The starting design is a 92-residue minibinder set against TsaE, a tRNA threonylcarbamoyladenosine biosynthesis protein from Chlamydiota. All structures and outcomes described here are computed predictions, with no experimental check.

Target sequence: MNFDFENDASPLRFLTFSDEETREIGRNLGKNLKKNTIICFFGDLGAGKTTFIKGLVFGVNGFQEEEVNSPTYTYLNIYPGTIPVYHFDLYRLEHVEDFLHMGFEDYLHADGICCIEWSERISEIIPQEAMRAVLKCLDRDKREIELFLGEVK

Starting design: VLVRGARGRGGSSAARRARRLEVMVLAMTLASKLKGRPDVVRILQKAESGEPLSDEELELLKRVLREMPDDPQAQRLLEIIEEEEAEEAEEQ

The two are predicted to dock like this:
């Protein structure tokens, strides 16, 4: 899937004025996701991606927000629950083949929710139905979250 | 999907799914902010569940949302309600 956002349908847009508000939007999104949803996260450092994911994971299965951290060196954290969350941070991934050789592709279809930071590293295997969340820092405390829904099969 | 009588409404499946998810997130977020107004919270819970709102419930909800002009989630939900009312009027 191409991650060109200028040509997509209009996204859902949320403005927040604190980390807590960003977590709250994440929590409420997480409560409404179906099994096997894949969400790719985009945004510069400090845009609120991990803050949003903390809320989202809690919304999905109640896993404590304080224990959610980006797995930059280990590539994958699994937050257990009735619907598990597979949280990827692929910043350090250099080749899609390493993702495949580690067996990580199986999680995309394992009846959980996938949250993927730095999904550009594996763009050729991201399905078209994947959601995309674009976070922007607009001001010191102000963030914008744009959520693009993927195609429905 | 807030406005009564919207069965069989046109538009793409993707657009309907997007609207539904947006309403669910907005309603839950606003219910948390409006805990001191249990009648409005009940209306927001109906919106989140997909149950249609009555005309009376819609008018109460719109009035409350207009009282929150600086809350972007409140203003977005108000916009959605007004868009759906306009769409329903066109179908008649």
């Amino acid at each position: 899937m191409n991650f060109d956002f200028e040509n997509d349908a209009s996204p859902l847009r949320f403005l927040t004025f604190s980390d807590e508000e960003t977590r709250e939007i994440g929590r409420n999104l997480g409560k409404n996701l179906k099994k096997n949803t894949i969400i790719c996260f985009f945004g510069d450092l400090g845009a609120g991606k991990t803050t949003f994911i903390k809320g989202l994971v809690f919304g999905v299965n109640g896993f404590q927000e304080e224990e959610v951290n980006s797995p930059t060196y280990t590539y994958l954290n699994i937050y257990p629950g009735t619907i598990p969350v597979y949280h990827f941070d692929l910043y350090r991934l250099e080749h899609v083949e390493d993702f495949l050789h580690m067996g990580f592709e199986d999680y995309l279809h394992a009846d959980g929710i996938c949250c993927i930071e730095w999904s550009e590293r594996i763009s050729e295997i991201i399905p078209q139905e994947a959601m995309r969340a674009v976070l922007k820092c607009l001001d010191r405390d102000k963030r914008e979250i744009e959520l693009f829904l993927g195609e429905v099969k | 999907v807030l406005v009564r009588g919207a069965r069989g409404r046109g538009g793409s499946s993707a657009a309907r799914r997007a609207r539904r998810l947006e309403v669910m997130v907005l309603a839950m977020t606003l219910a948390s902010k409006l805990k001191g107004r249990p009648d409005v919270v009940r209306i927001l819970q109906k919106a989140e569940s997909g149950e249609p709102l009555s005309d009376e419930e819609l008018e109460l909800l719109k009035r409350v949302l207009r009282e929150m002009p600086d809350d972007p989630q409140a203003q977005r939900l108000l916009e959605i309600i007004e868009e759906e009312e306009a769409e329903e009027a066109e179908e008649q």

Binder helix 1 supplies most of the interface, lying across a target helix and the neighboring strands. Its L21 meets target L12, L29 and L149, and its V25 meets target F14, I25 and N28. Further along, binder M24, M28 and T29 face the polar side of the target helix. From binder helix 4, P72 and Q73 reach the strand carrying target L15.

Round 1 tests E22W+Q73L. Binder E22 rests on target L12, while Q73 touches target I25 and hydrogen-bonds to the backbone of target L15. Predicted affinity is essentially unchanged, and the pair is not kept. The binder shifts, with W22 bonding to the backbone of target S10 and spreading over L12, M131 and L147 to L149. Binder L73 meets target F14 but cannot make the old hydrogen bond, so gains and losses may cancel.

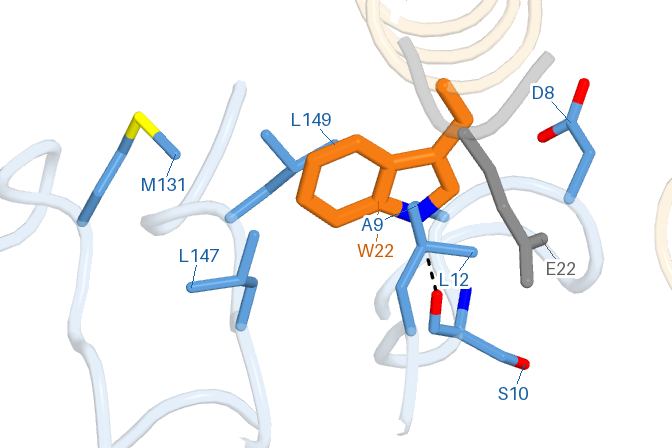
E22W near target S10, L12, M131, L147 and L149, with the old side chain in gray, the new one in orange and target residues in blue. Throughout, dashed lines are the polar contacts of just the one model drawn; the text follows the consensus of the predictions, so the two can differ.

Round 2 makes A6R, in a binder loop with no lasting target contact. The mutation is predicted to leave binding about the same and is dropped. The arginine finds no steady partner either, which probably explains the indifference.

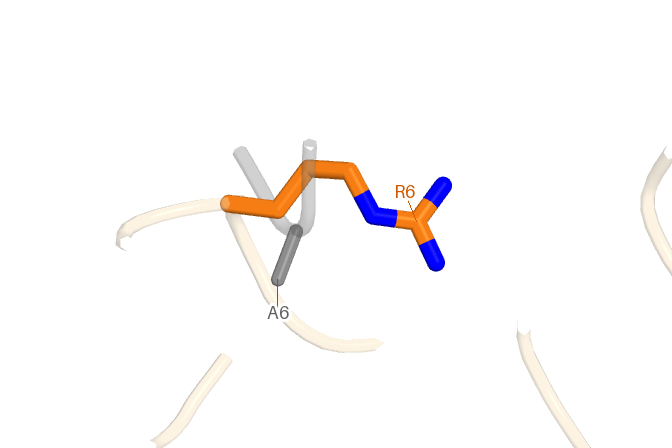
A6R, with no target residue near enough to draw.

In round 3, M28T shortens a binder side chain that lies against target N28 and K31. Predicted affinity holds level, and the starting design remains the running best. Threonine keeps N28 but loses K31, suggesting that the lysine contact adds little.

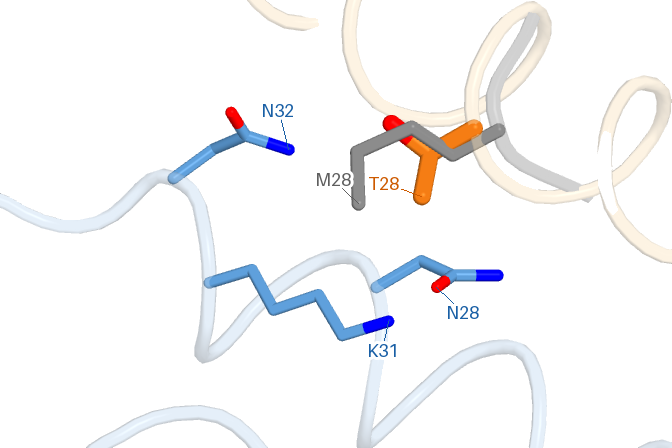
M28T beside target N28, K31 and N32.

Round 4 introduces L21F where the binder's leucine nestles among target L12, L29 and L149. This is predicted to weaken binding greatly and is discarded. The variant has no reliable placement on the target, plausibly because a rigid ring cannot fit the space that a branched leucine fills.

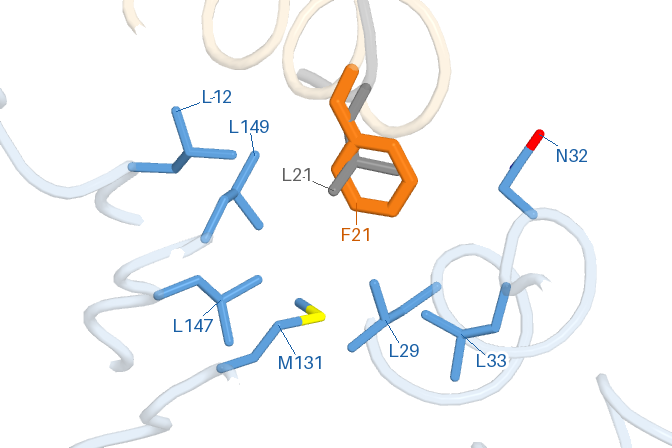
L21F among target L12, L29, M131, L147 and L149.

Round 5 applies A18G, removing a binder methyl group that touches target L149. Modelled binding hardly differs, so alanine stays. Glycine only grazes target L12 and L149, implying that the methyl contributes little.

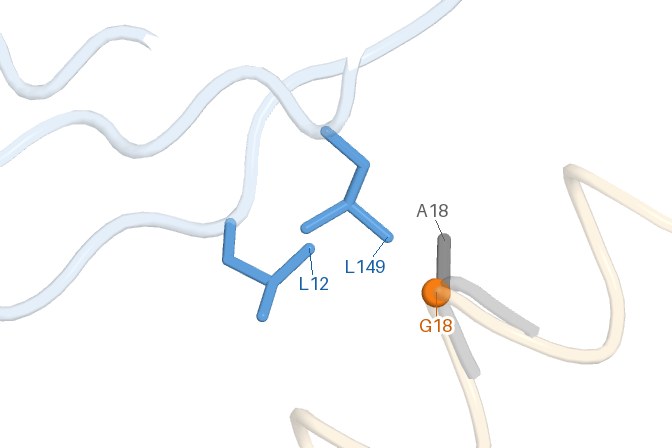
A18G next to target L12 and L149.

Round 6 tries M28Q on the binder methionine that leans against target N28 and K31. The mutation is predicted to strengthen binding, and this design becomes the running best. Glutamine keeps the N28 contact and hydrogen-bonds to target N32, which binder L21 now also touches. Its amide likely suits this polar surface, offering a bond that methionine does not make and threonine seems too short to reach.

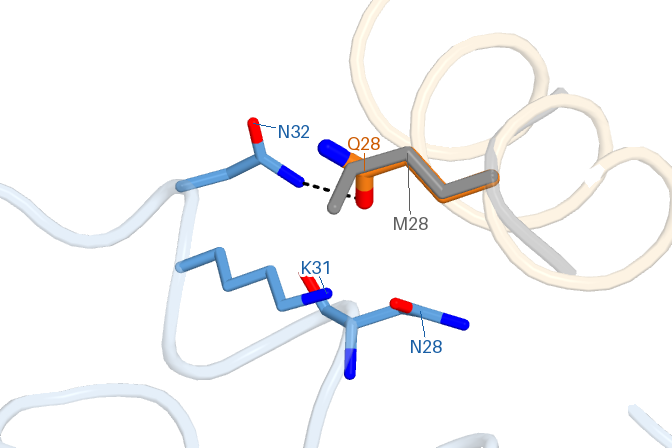
M28Q beside target N28, K31 and N32.

Round 7 combines A18W+P72M. Binder A18 touches target L149, and P72 sits against target L15 and F17. Predicted affinity is much lower, and neither mutation is kept. W18 reaches target S10, L12 and L147 to L149, while M72 exchanges target F17 for R13. The binder moves, pulling its V25 off target I25 and L29 and bringing its R17 near the similarly charged target K34. That displacement may outweigh the new contacts, though neither mutation can be blamed alone.

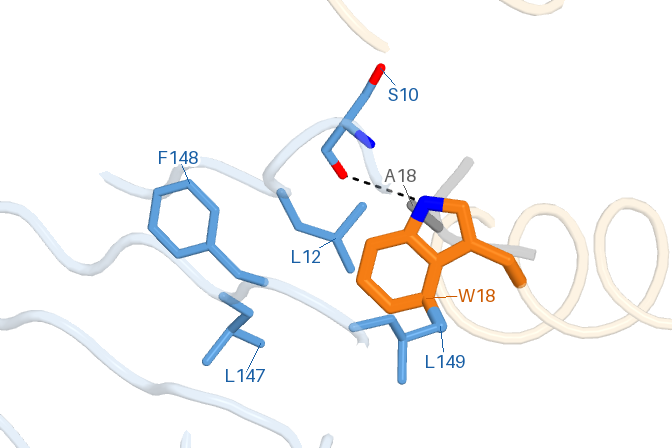
A18W with target S10, L12, L147, F148 and L149.

In round 8, V25E replaces the binder valine enclosed by target F14, I25, N28 and L29. A large drop in predicted affinity follows, and valine is retained. No dependable bound arrangement emerges, probably because burying a carboxylate among mostly nonpolar side chains is costly.

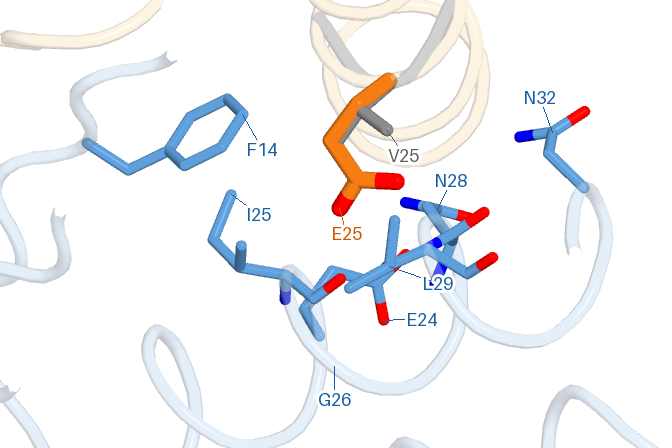
V25E laid onto the earlier design's pose, amid target F14, I25, N28 and L29.

Round 9 makes D70N at a binder loop residue that only brushes target F17. No appreciable change in binding is predicted, and the running best stands. Asparagine makes the same glancing contact, so the charge here appears unimportant.

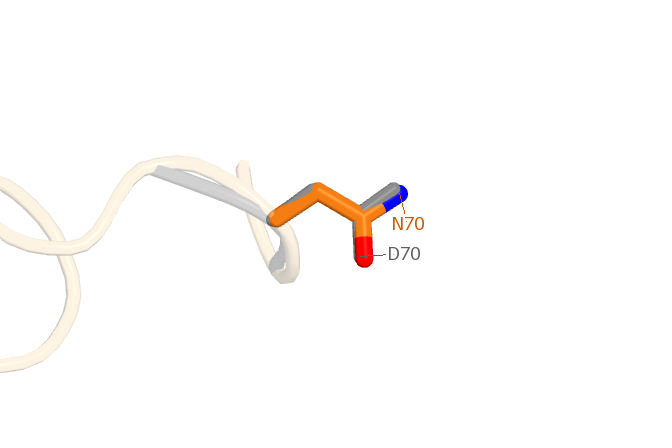
D70N, with no target residue close enough to appear.

Round 10 tests V25Y, again at the binder valine facing target F14, I25, N28 and L29. Predicted affinity is far lower, and the mutation is set aside. The binder cannot be placed with any certainty, suggesting that the hollow is too small for tyrosine or unsuited to its hydroxyl.

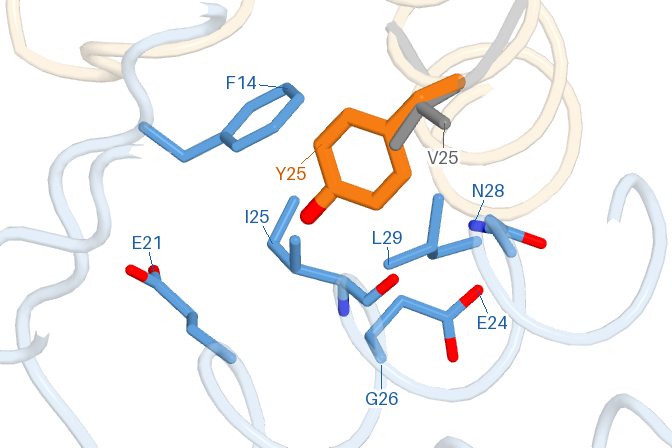
V25Y superimposed on the earlier design's pose, near target F14, E24, I25, N28 and L29.

In round 11, E22K reverses the charge of a binder residue lying against target L12 and F14. It is predicted to weaken binding sharply and is not carried forward. Lysine forms a salt bridge with target D8 and a hydrogen bond to the backbone of target S10. However, the binder shifts, so that its R17 and A18 leave target L149 and its L21 trades target L12 for other neighbors. The new polar contacts apparently fail to repay that rearrangement.

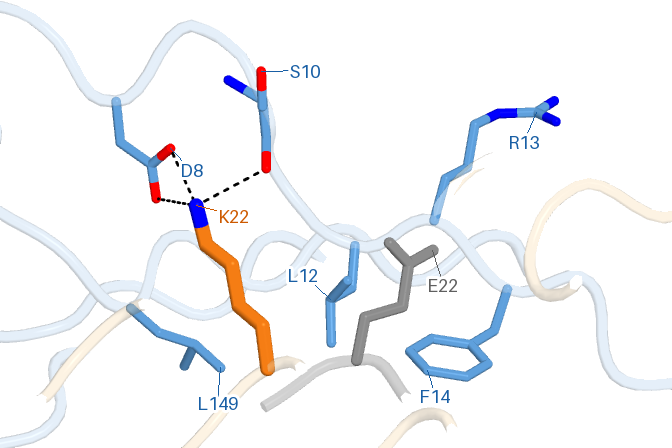
E22K with target D8, S10, L12, R13 and F14.

Round 12 pairs E22R+R76E. Binder E22 contacts target L12 and F14, while R76, in helix 4, just skims target R13. Predicted affinity is again much lower, and both mutations are dropped. The variant yields no trustworthy complex. Together with E22K, this hints that a positive charge is unwelcome at binder position 22, although R76E may contribute.

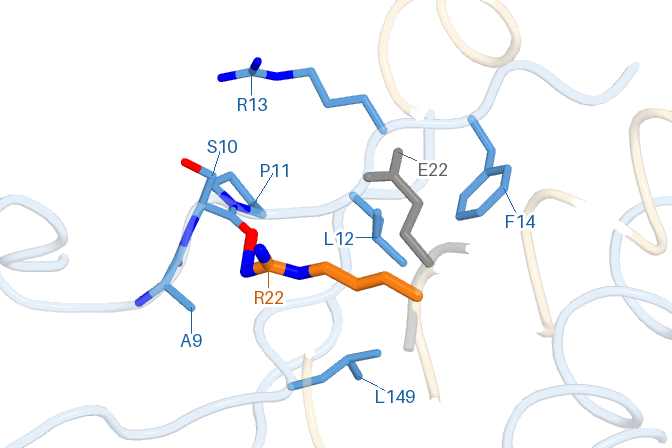
E22R near target S10, L12, R13 and F14.

Round 13 makes V25I, adding one carbon to the binder side chain held by target F14, I25, N28 and L29. Predicted affinity is higher, and the variant takes over as the running best. Isoleucine keeps the same partners, while target L149 gains contact with binder L21 and loses it with A18. The likely reason is a snugger nonpolar fill, without glutamate's charge or tyrosine's bulk.

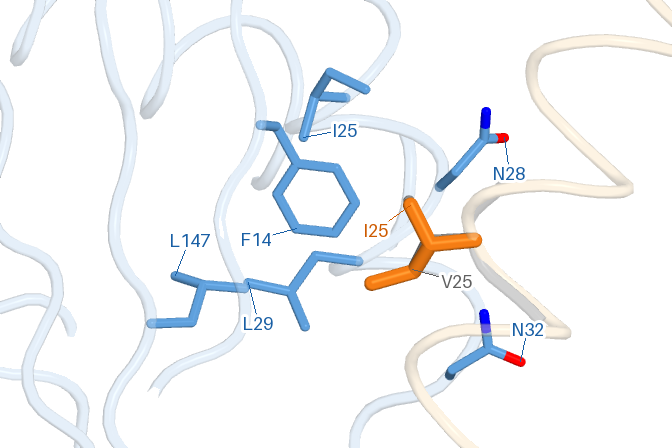
V25I among target F14, I25, N28 and L29.

Round 14 introduces M24N+E85Q. Binder M24 rests against target N32, whereas E85, in helix 4, has no persistent target contact. Together they are predicted to strengthen binding, and both enter the running best. Binder N24 keeps the N32 contact and adds a hydrogen bond to it, while Q85 remains without a partner. Binder Q73 also recovers its bond to the backbone of target L15, which had lapsed. The amide pairing is a plausible cause, but neither mutation is tested alone.

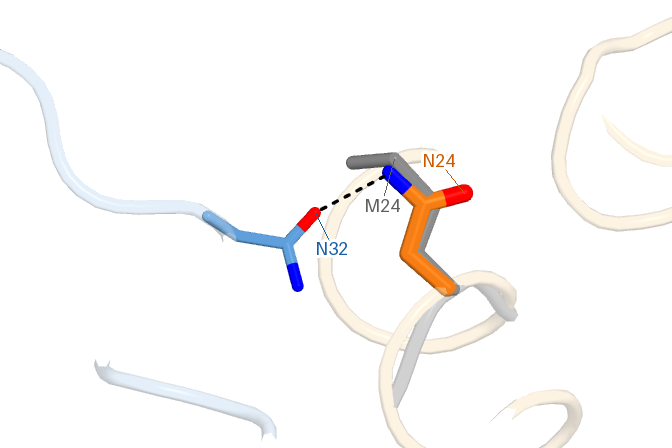
M24N facing target N32.

Round 15 tests Q28M, restoring methionine where the binder's glutamine touches target N28 and hydrogen-bonds to target N32. The reversal is predicted to weaken binding, so glutamine stays. Methionine regains target K31 but forfeits the hydrogen bond, supporting the inference that bonding to N32 is worth more than touching K31.

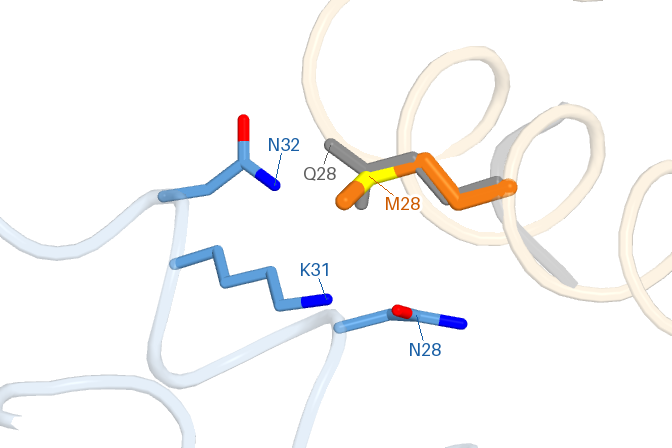
Q28M beside target N28, K31 and N32.

In round 16, L26F enlarges a binder side chain that lies on target F14. Predicted affinity falls steeply, and leucine is kept. Phenylalanine still meets F14, but binder I25 loses touch with target I25, and binder N24 sits less closely against target N32. The ring may prop helix 1 away from the target, though these modest changes do not fully explain so large a loss.

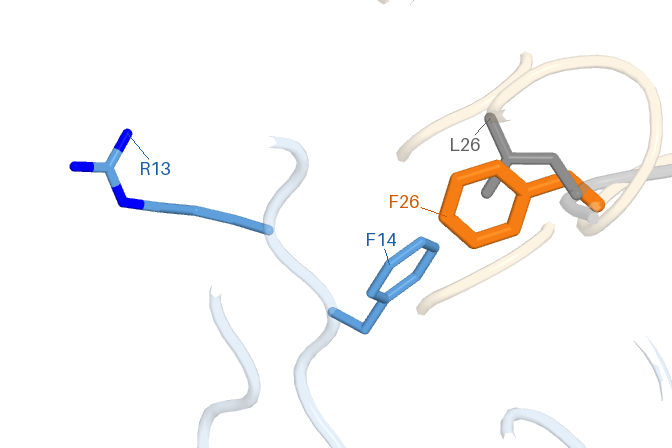
L26F next to target R13 and F14.

The best design overall is the one from round 14, carrying M24N+V25I+M28Q+E85Q. Its predicted affinity is much higher than that of the starting design, and its interface is modelled with confidence.

Final design: VLVRGARGRGGSSAARRARRLEVNILAQTLASKLKGRPDVVRILQKAESGEPLSDEELELLKRVLREMPDDPQAQRLLEIIEEEQAEEAEEQ

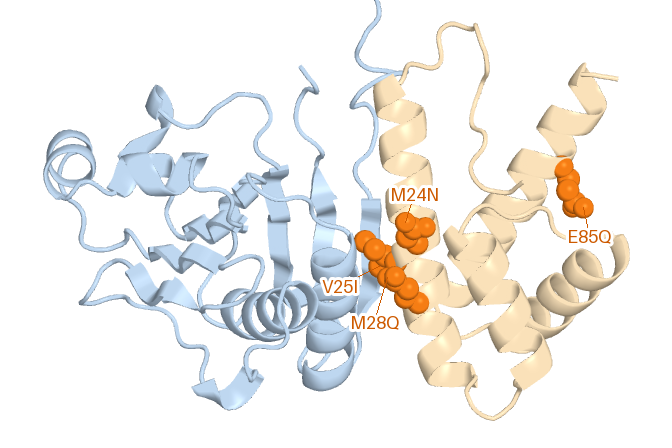
The whole final complex, with the target in pale blue, the binder in pale orange and side chains that differ from the start as orange spheres.

For this target, the predictions favor a closely fitted aliphatic center on binder helix 1. Of the residues tried, leucine suits position 21, against target L12, L29 and L149. Isoleucine suits position 25, against target F14, I25, N28 and L29, and leucine suits position 26, on target F14. Beside this center they favor amides that hydrogen-bond to target N32, namely glutamine at binder position 28 and, less certainly, asparagine at 24.

Other contacts persist without being tested individually. Binder T29 bonds to target N28, binder R17 to the backbone of target G150, and binder Q73 to the backbone of target L15, while binder P72 covers target L15 and F17.

The predictions disfavor aromatic rings at binder positions 21, 25 and 26, a buried acid at 25, and probably a positive charge at 22. Mutations at binder loop positions 6 and 70 make little difference, and new contacts bring no predicted gain in the variants where the binder shifts to make them.